# Binding a helix and glycine-rich tail of a Nocardia acyl carrier protein

The C-terminal region of this Nocardia acyl carrier protein poses a mixed chemical problem. Its helical surface sets aliphatic side chains beside carboxylates, which are costly to strip of water, and it ends in a glycine-rich tail with few side chains to hold. The binder considered here is an antibody Fv. All structures and binding outcomes are computer predictions, not measurements.

Target sequence: MVAPEEPDGVDDKNSARLRSITAEVLEVDPADIDMGAHFYDDLGASSLEKAEILGRIEREFAVRLTDGSVENLDSLDDALVVVGTAGGAGE

Starting design: VH: EVQLVQSGAEVKKPGSSVKVSCKASGGTFKKGIISWVRQAPGQGLEWMGGILLLIDMTNYAQKFQGRVTITADESTSTAYMELSSLRSEDTAVYYCARQGFLPKDGDGTSWGQGTLVTVSS VL: NFMLTQPHSVSESPGKTVTISCTRSSGSIRSNWVYWYQQRPGSAPTTVIYRDSNRPSGVPDRFSGSIDSSSNSASLTISGLKTEDEADYYCQSFGDEYAGLVFGGGTKLTVL

In silico complex, binder last:
Amino acid sequence: MVAPEEPDGVDDKNSARLRSITAEVLEVDPADIDMGAHFYDDLGASSLEKAEILGRIEREFAVRLTDGSVENLDSLDDALVVVGTAGGAGE
Amino acid sequence: EVQLVQSGAEVKKPGSSVKVSCKASGGTFKKGIISWVRQAPGQGLEWMGGILLLIDMTNYAQKFQGRVTITADESTSTAYMELSSLRSEDTAVYYCARQGFLPKDGDGTSWGQGTLVTVSS
Amino acid sequence: NFMLTQPHSVSESPGKTVTISCTRSSGSIRSNWVYWYQQRPGSAPTTVIYRDSNRPSGVPDRFSGSIDSSSNSASLTISGLKTEDEADYYCQSFGDEYAGLVFGGGTKLTVL
């Protein structure tokens, strides 16, 4: 699902990419991933799958997600906040 | 959407400390960056430090390292900045500012109204 | 770890267009989001552009933001200038790896 409301921008691209990464790891349709869904409670991810998702995001966006703060990231919205904080624009 | 209300103006003596509060409404408090930015009379905006509770991150500008402490209380949606060992050149308006990156965080940076801190003998 | 340089002042007549530049000293301007703030005397700053080119609700479409990789700069463009646009304008970006906010020095816009 594309986040409506904002004029086309980096947020749409980042959200789509985060959903794509997550969908690849969880082997689901990206359209089924709500950015606010909890990795464990809503998406049914294992702890290993969550770590893989965050690790891929970390590498693609050049951010650090896999240290002690990983336990505080429950959804892709949380990852989006960290990506934005660390530089945001990507590329 | 996100609104920030700061504590009132303060007059302080050199060598003392000041603690300014910033209460946020709207958005999800822990998922926004709260920064403290000051502006001395006739000068530009100067970042002092910031906090993002989501990842327990607190950072300070090198200039203020050791004199500034930034904290936040999620239960009251309030951030605090304490500046110690005050000098006359610390006279400034102190702003809190919040930035979010989620659609529900509103548009851009929300700024508090500012808190004038005057340091005089 | 970088600086943002803005002209100290710019002026232009009502109805005309002005562009305020914001040049990044090292690293790519595209690496980190750029925000633009308007500040009128005695008031807190307000956002006119966020994340490079987006306008907050309520900001007129005569305000626009852009990024130019070749000059390593961001620009705020205000068309159809009005006397109410007279203010100080600041660009702001983020330092790498959570290093905090970086502000430009500010530009005083005079509308003559």

Numbering runs sequentially along each chain. Binder residues are marked VH or VL, and unmarked residues belong to the target.

In the starting design, VH L52, VH L54, VH F101 and VH L102 gather around V81, while VH K31 forms a salt bridge with D78. VL Y98 lies against T85, and VL W33 follows the tail from G87 to A89.

## CDR-H3 and the surface around V81 and T85

The first candidate, VH L102R with VL F94L, is predicted to leave the binder far less able to bind than the starting design. VH L102 rests on D77, L80 and V81, whereas VL F94 only grazes T85. The mutant cannot be placed reliably on the target, so its contacts are unknown, and the two effects are not separated.

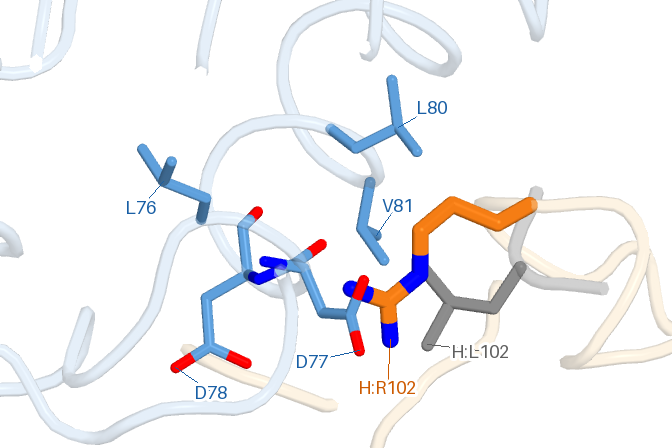
VH L102R laid onto the earlier design's pose near D77, L80 and V81, with the old side chain gray, the new one orange and target residues blue. These views use one predicted model apiece and draw its polar contacts as dashes; the description keeps to bonds found in a majority of the models.

Following VH L102K alone, the binder is expected to bind far less tightly, again with no dependable pose. Lysine might seem a good partner for D77, but the leucine also covers L80 and V81. This position probably needs a branched hydrocarbon more than a complementary charge.

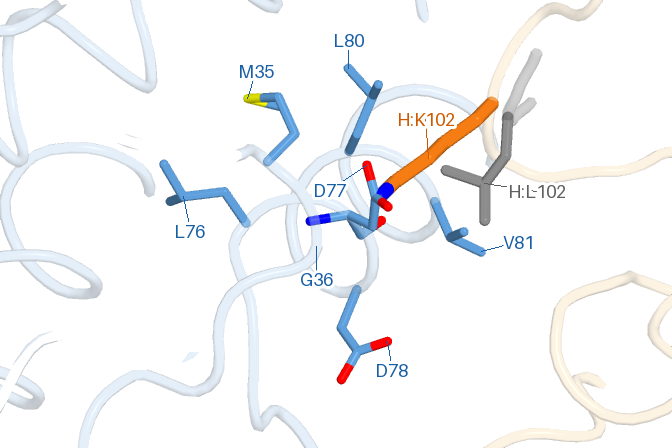
VH L102K laid onto the earlier pose, beside D77, D78, L80 and V81.

Modelled binding after VH I33V and VL Y50R is about on par with that of the starting design, which is retained. The smaller valine in CDR-H1 still meets T85, and the framework arginine forms a salt bridge with E5 where tyrosine had no lasting contact. Packing is gained at V63 and V82, but VH F101 leaves V81, so the changes may offset one another.

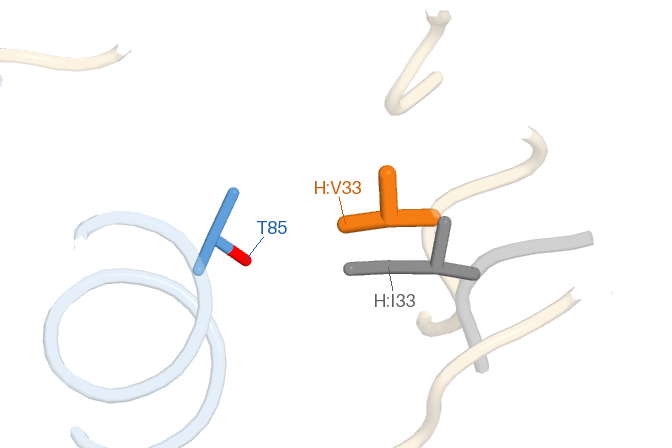
VH I33V beside T85.

The computed grip of the candidate carrying VH D107L and VL A99L tightens, making it the best design so far. In CDR-L3, VL L99 reaches T85, which alanine did not steadily touch. Elsewhere, VL Y98 gains R64, while VH L52 loses T85 and VH L54 loses D78. The longer VL side chain plausibly helps, but the CDR-H3 mutation cannot be discounted, although neither residue there holds a target contact. Both mutations are carried forward.

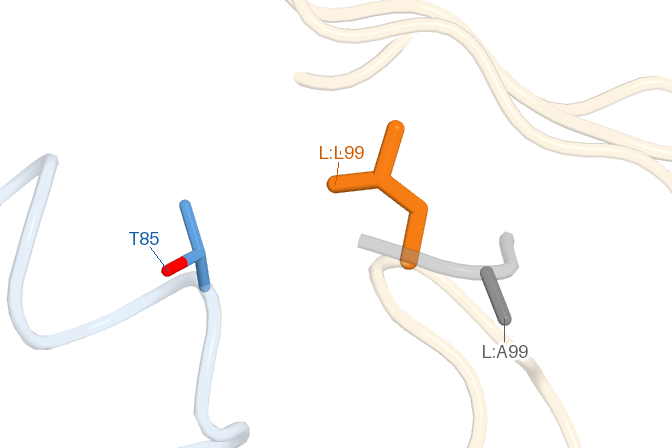
VL A99L beside T85.

## CDR-H2 and the tail-facing CDR-L1

VH L54N with VH M57L is predicted to leave the binder much less able to bind than the best design so far. VH L54 lies on L73 and V81, while VH M57 merely brushes R64. No reliable pose emerges. A polar amide would suit that aliphatic patch poorly, though it is not tested alone.

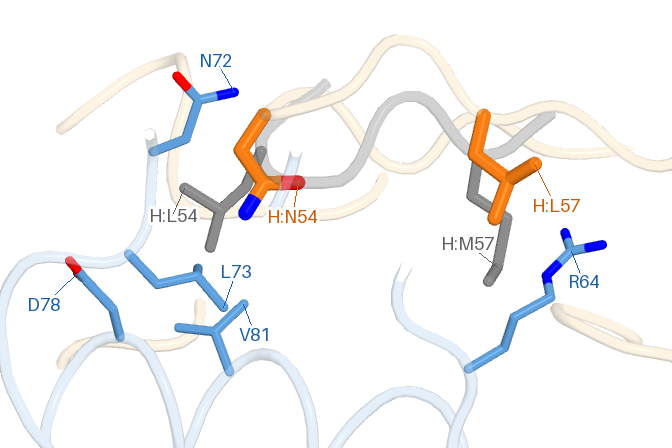
VH L54N and VH M57L laid onto the earlier pose, near R64, L73 and V81.

Following VL S31Q, the binder is expected to hold the target less tightly. Serine skims G88, A89 and G90, and glutamine touches G87, G88 and E91 just as lightly. Although VH L54 regains D78, VL N32 loses its hydrogen bond to the A86 backbone, suggesting that the longer side chain unsettles the loop's fit against the tail.

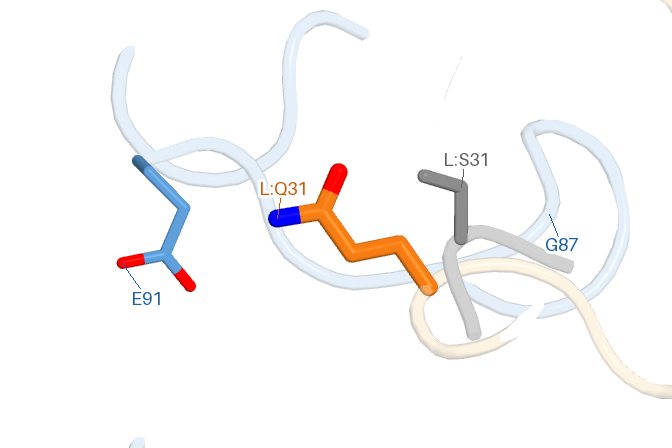
VL S31Q with G87 and E91.

Predicted binding after VH L54Y and VH F101Y is far worse than that of the best design so far. Both original residues contact V81, with the leucine also on L73 and the phenylalanine on G84. Extra bulk or buried hydroxyl groups could disrupt this cluster, but without a trustworthy pose the cause remains open.

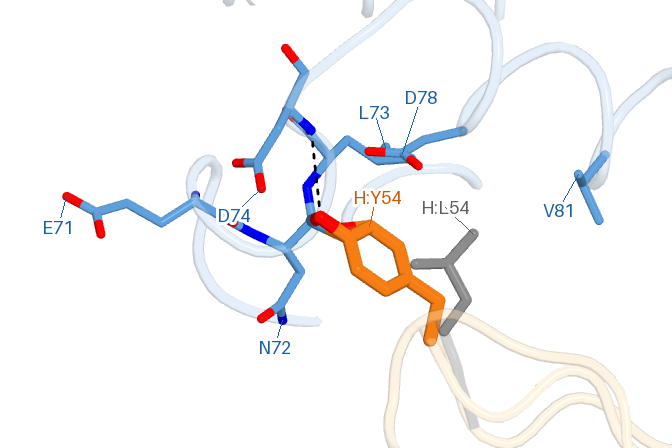
VH L54Y among N72, L73, D78 and V81.

With VL R30G and VL W33Y, the modelled grip loosens. Glycine gives up the arginine's faint contact with G90 and E91. Tryptophan lies on V10, G87 and G88 and shares a main-chain hydrogen bond with G87; tyrosine keeps V10 but leaves the tail to contact and hydrogen-bond with D11. These new bonds apparently do not compensate, although glycine may also make the loop more flexible.

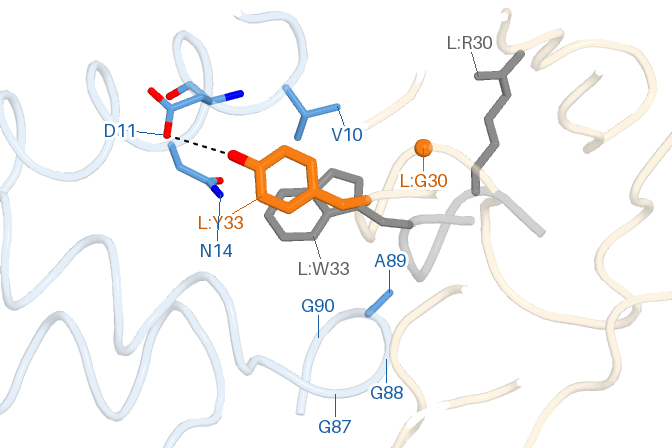
VL W33Y and VL R30G with V10, D11 and the tail from G87 to G90.

VL N32S with VL Y98E is predicted to leave the binder better able to bind, and both mutations join the best design so far. Serine trades the asparagine's hydrogen bond to the A86 backbone for light contact with G87 and A89. Glutamate only grazes R64, against which the tyrosine packed. These thinner contacts do not explain the gain.

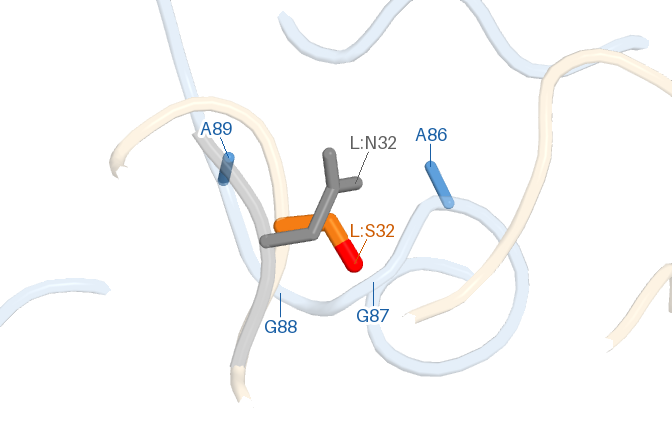
VL N32S beside A86, G87, G88 and A89.

## CDR-H1 and CDR-H2 on the helical surface

Following VH K31Y and VH M57E, the binder is expected to bind far less tightly than the best design so far. Tyrosine cannot reproduce the lysine's salt bridge with D78, which may account for the loss. Glutamate replaces a methionine at the edge of R64, but the complex is too uncertain to show whether those charges pair.

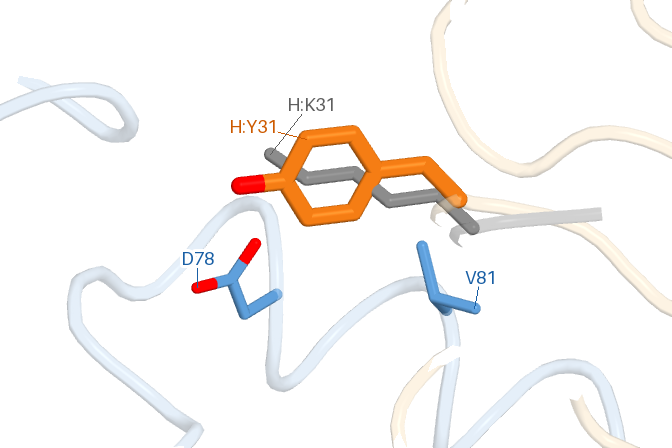
VH K31Y laid onto the earlier pose, near D78 and V81.

Computed binding after VH L52T and VH D56S is far worse, with no credible placement on the target. VH L52 presses against V81, whereas VH D56 scarcely reaches N72. The shorter, more polar threonine may cover V81 poorly, though an effect of serine on loop shape is also possible.

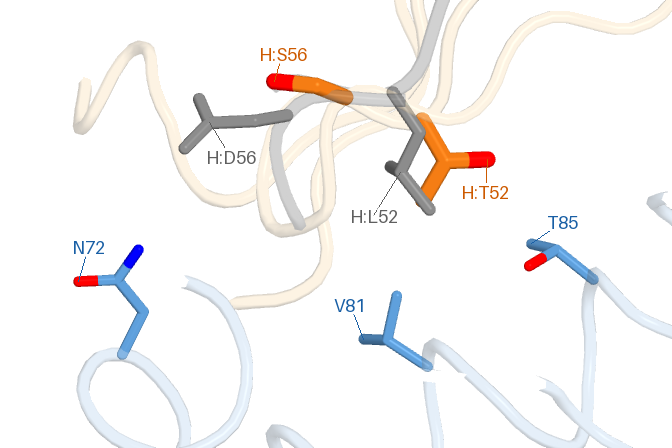
VH L52T and VH D56S with N72, V81 and T85.

The predicted grip of the candidate with VH K31Y and VH I55Y loosens sharply, and its pose is unresolved. The charge that pairs with D78 is again removed, and a large ring replaces an isoleucine fitted against L65 and S69. Both candidates containing VH K31Y fare badly, which casts suspicion on that mutation without isolating it.

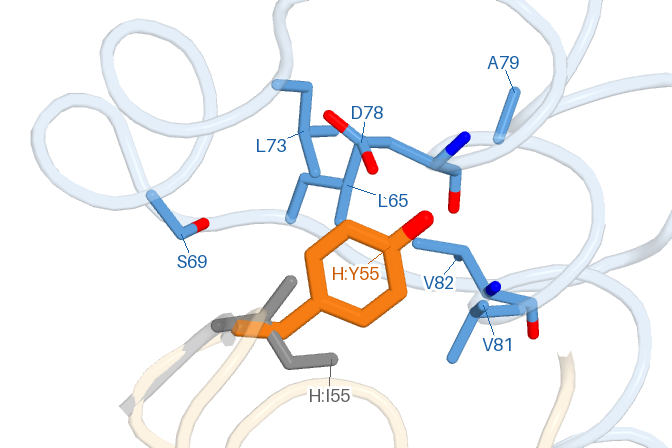
VH I55Y laid onto the earlier pose, near L65, S69, L73 and V82.

## CDR-L3 and the rim of the site

VL E98Q is predicted to leave the binder far better able to bind, and this candidate becomes the best design so far. Where glutamate only brushed R64, glutamine packs against V63 and T85 and hydrogen-bonds to both T85 and the R64 backbone. The two side chains are similar in size, but the neutral amide can donate hydrogen bonds and is easier to bury, which probably lets it settle here. Elsewhere, the backbones of VH I55 and VL S31 gain hydrogen bonds to T66 and G90, respectively, and VL F94 meets A86.

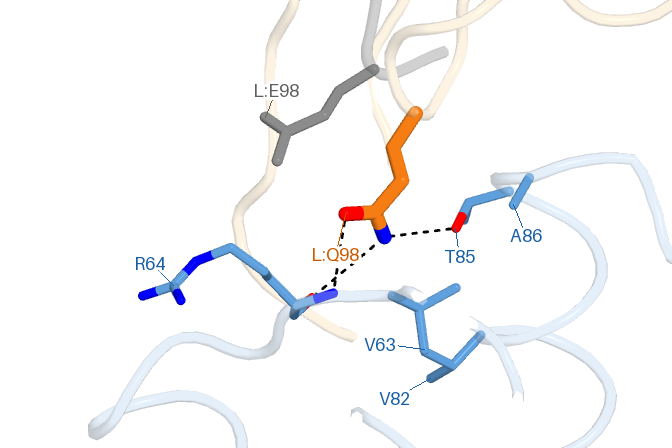
VL E98Q among V63, R64, T85 and A86.

Following VL R30K and VL R51Y, the binder is expected to bind about as tightly as the best design so far, and neither mutation is kept. Lysine touches E91 more lightly than arginine did, while in CDR-L2 tyrosine exchanges a hydrogen bond to the G9 backbone for slight contact with D11. These peripheral interactions appear to contribute little.

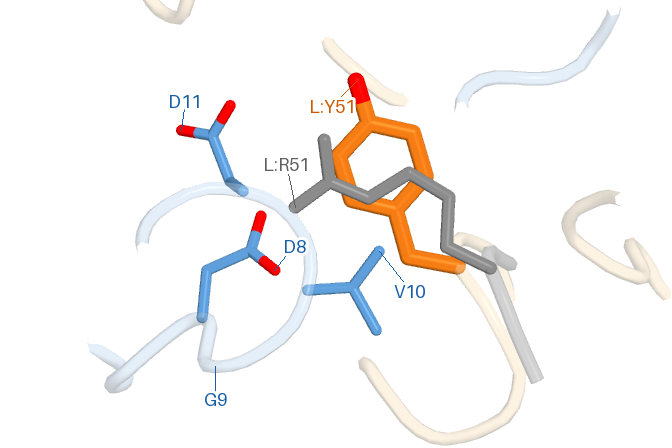
VL R51Y beside D8, G9, V10 and D11.

Modelled binding after VL S32Y and VL Q98R is far worse than that of the best design so far. Serine sits against G87, whereas tyrosine only skims A86 through A89. Arginine retains the glutamine's contacts with V63 and T85 but lacks its bond to the R64 backbone, and VL F94 loses A86. Either bulk beside the tail or positive charge near R64 could be responsible.

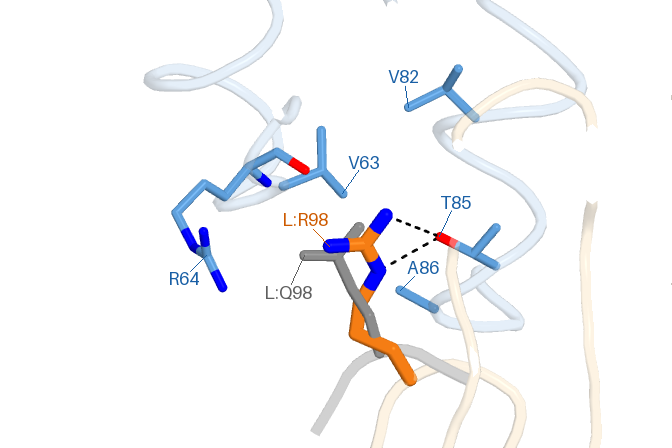
VL Q98R among V63, R64, T85 and A86.

With VH K31N and VL Q98E, the computed grip loosens greatly. Asparagine rests on V81 in place of the lysine's salt bridge with D78. Glutamate now pairs with R64 but forfeits the glutamine's packing and hydrogen bonds. The backbone bonds to T66 and G90 also disappear, and VH L52 leaves V81. Because VL Q98E reverses a large gain, it could explain much of the loss by itself.

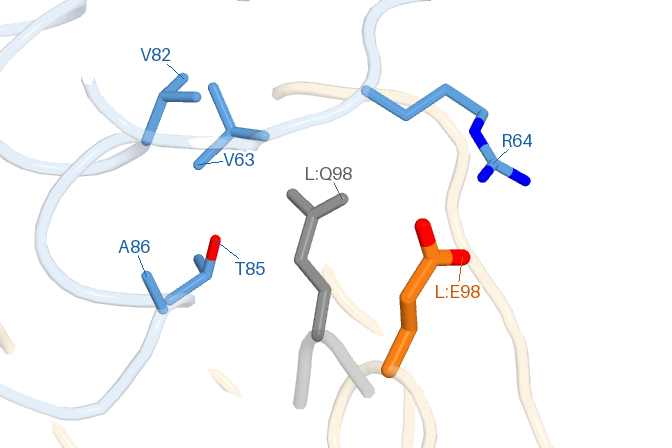
VL Q98E among V63, R64, T85 and A86.

VH P103V is predicted to leave the binder about as able to bind as before, and it is not adopted. The CDR-H3 proline lightly touches V10, while valine rests on P7. Packing on this N-terminal loop seems to bring little benefit, perhaps because the segment is mobile.

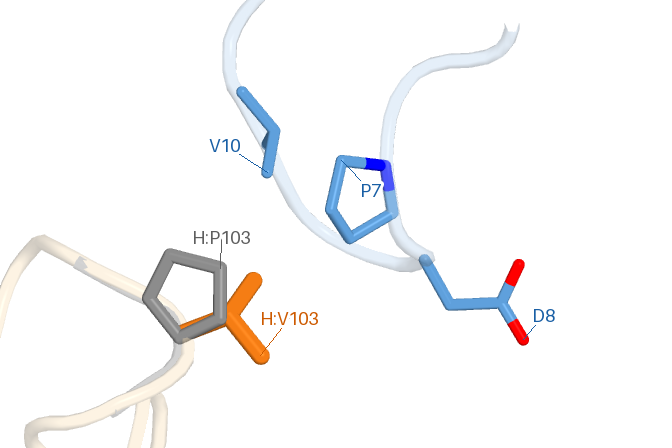
VH P103V near P7, D8 and V10.

## The interface as a whole

The best design overall is the candidate produced by VL E98Q. It differs from the start by VH D107L, VL N32S, VL Y98Q and VL A99L, and it is predicted to bind far better, with a confidently modelled interface.

Final design: VH: EVQLVQSGAEVKKPGSSVKVSCKASGGTFKKGIISWVRQAPGQGLEWMGGILLLIDMTNYAQKFQGRVTITADESTSTAYMELSSLRSEDTAVYYCARQGFLPKDGLGTSWGQGTLVTVSS VL: NFMLTQPHSVSESPGKTVTISCTRSSGSIRSSWVYWYQQRPGSAPTTVIYRDSNRPSGVPDRFSGSIDSSSNSASLTISGLKTEDEADYYCQSFGDEQLGLVFGGGTKLTVL

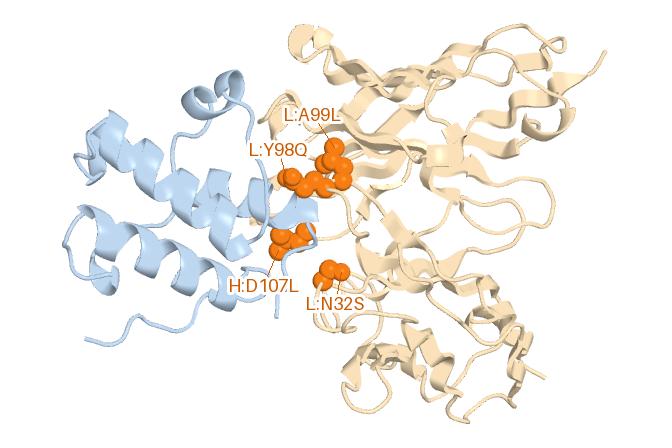
The whole final complex, with the target pale blue, the binder pale orange and side chains that differ from the start as orange spheres.

The predictions favor a nonpolar cluster around V81, formed by VH L52, VH L54, VH F101 and VH L102, with VH K31 alongside to pair with D78. Near T85, they favor a neutral hydrogen-bonding amide at VL 98, accompanied by leucine at VL 99. Along the tail, the preferred arrangement has small residues at VL 31 and VL 32 and tryptophan at VL 33, which together combine close packing with main-chain hydrogen bonds.

The evidence is most direct for VH L102, VL S31 and VL Q98, where single mutations isolate the effect. It argues against positive charge at VH 102, a longer side chain such as glutamine at VL 31 and a carboxylate in place of the amide at VL 98. Paired mutations also caution against polar or bulkier residues in the CDR-H2 contacts. Rim positions appear more tolerant, but a nearby opposite charge is not sufficient reason to give up close packing or well-placed hydrogen bonds.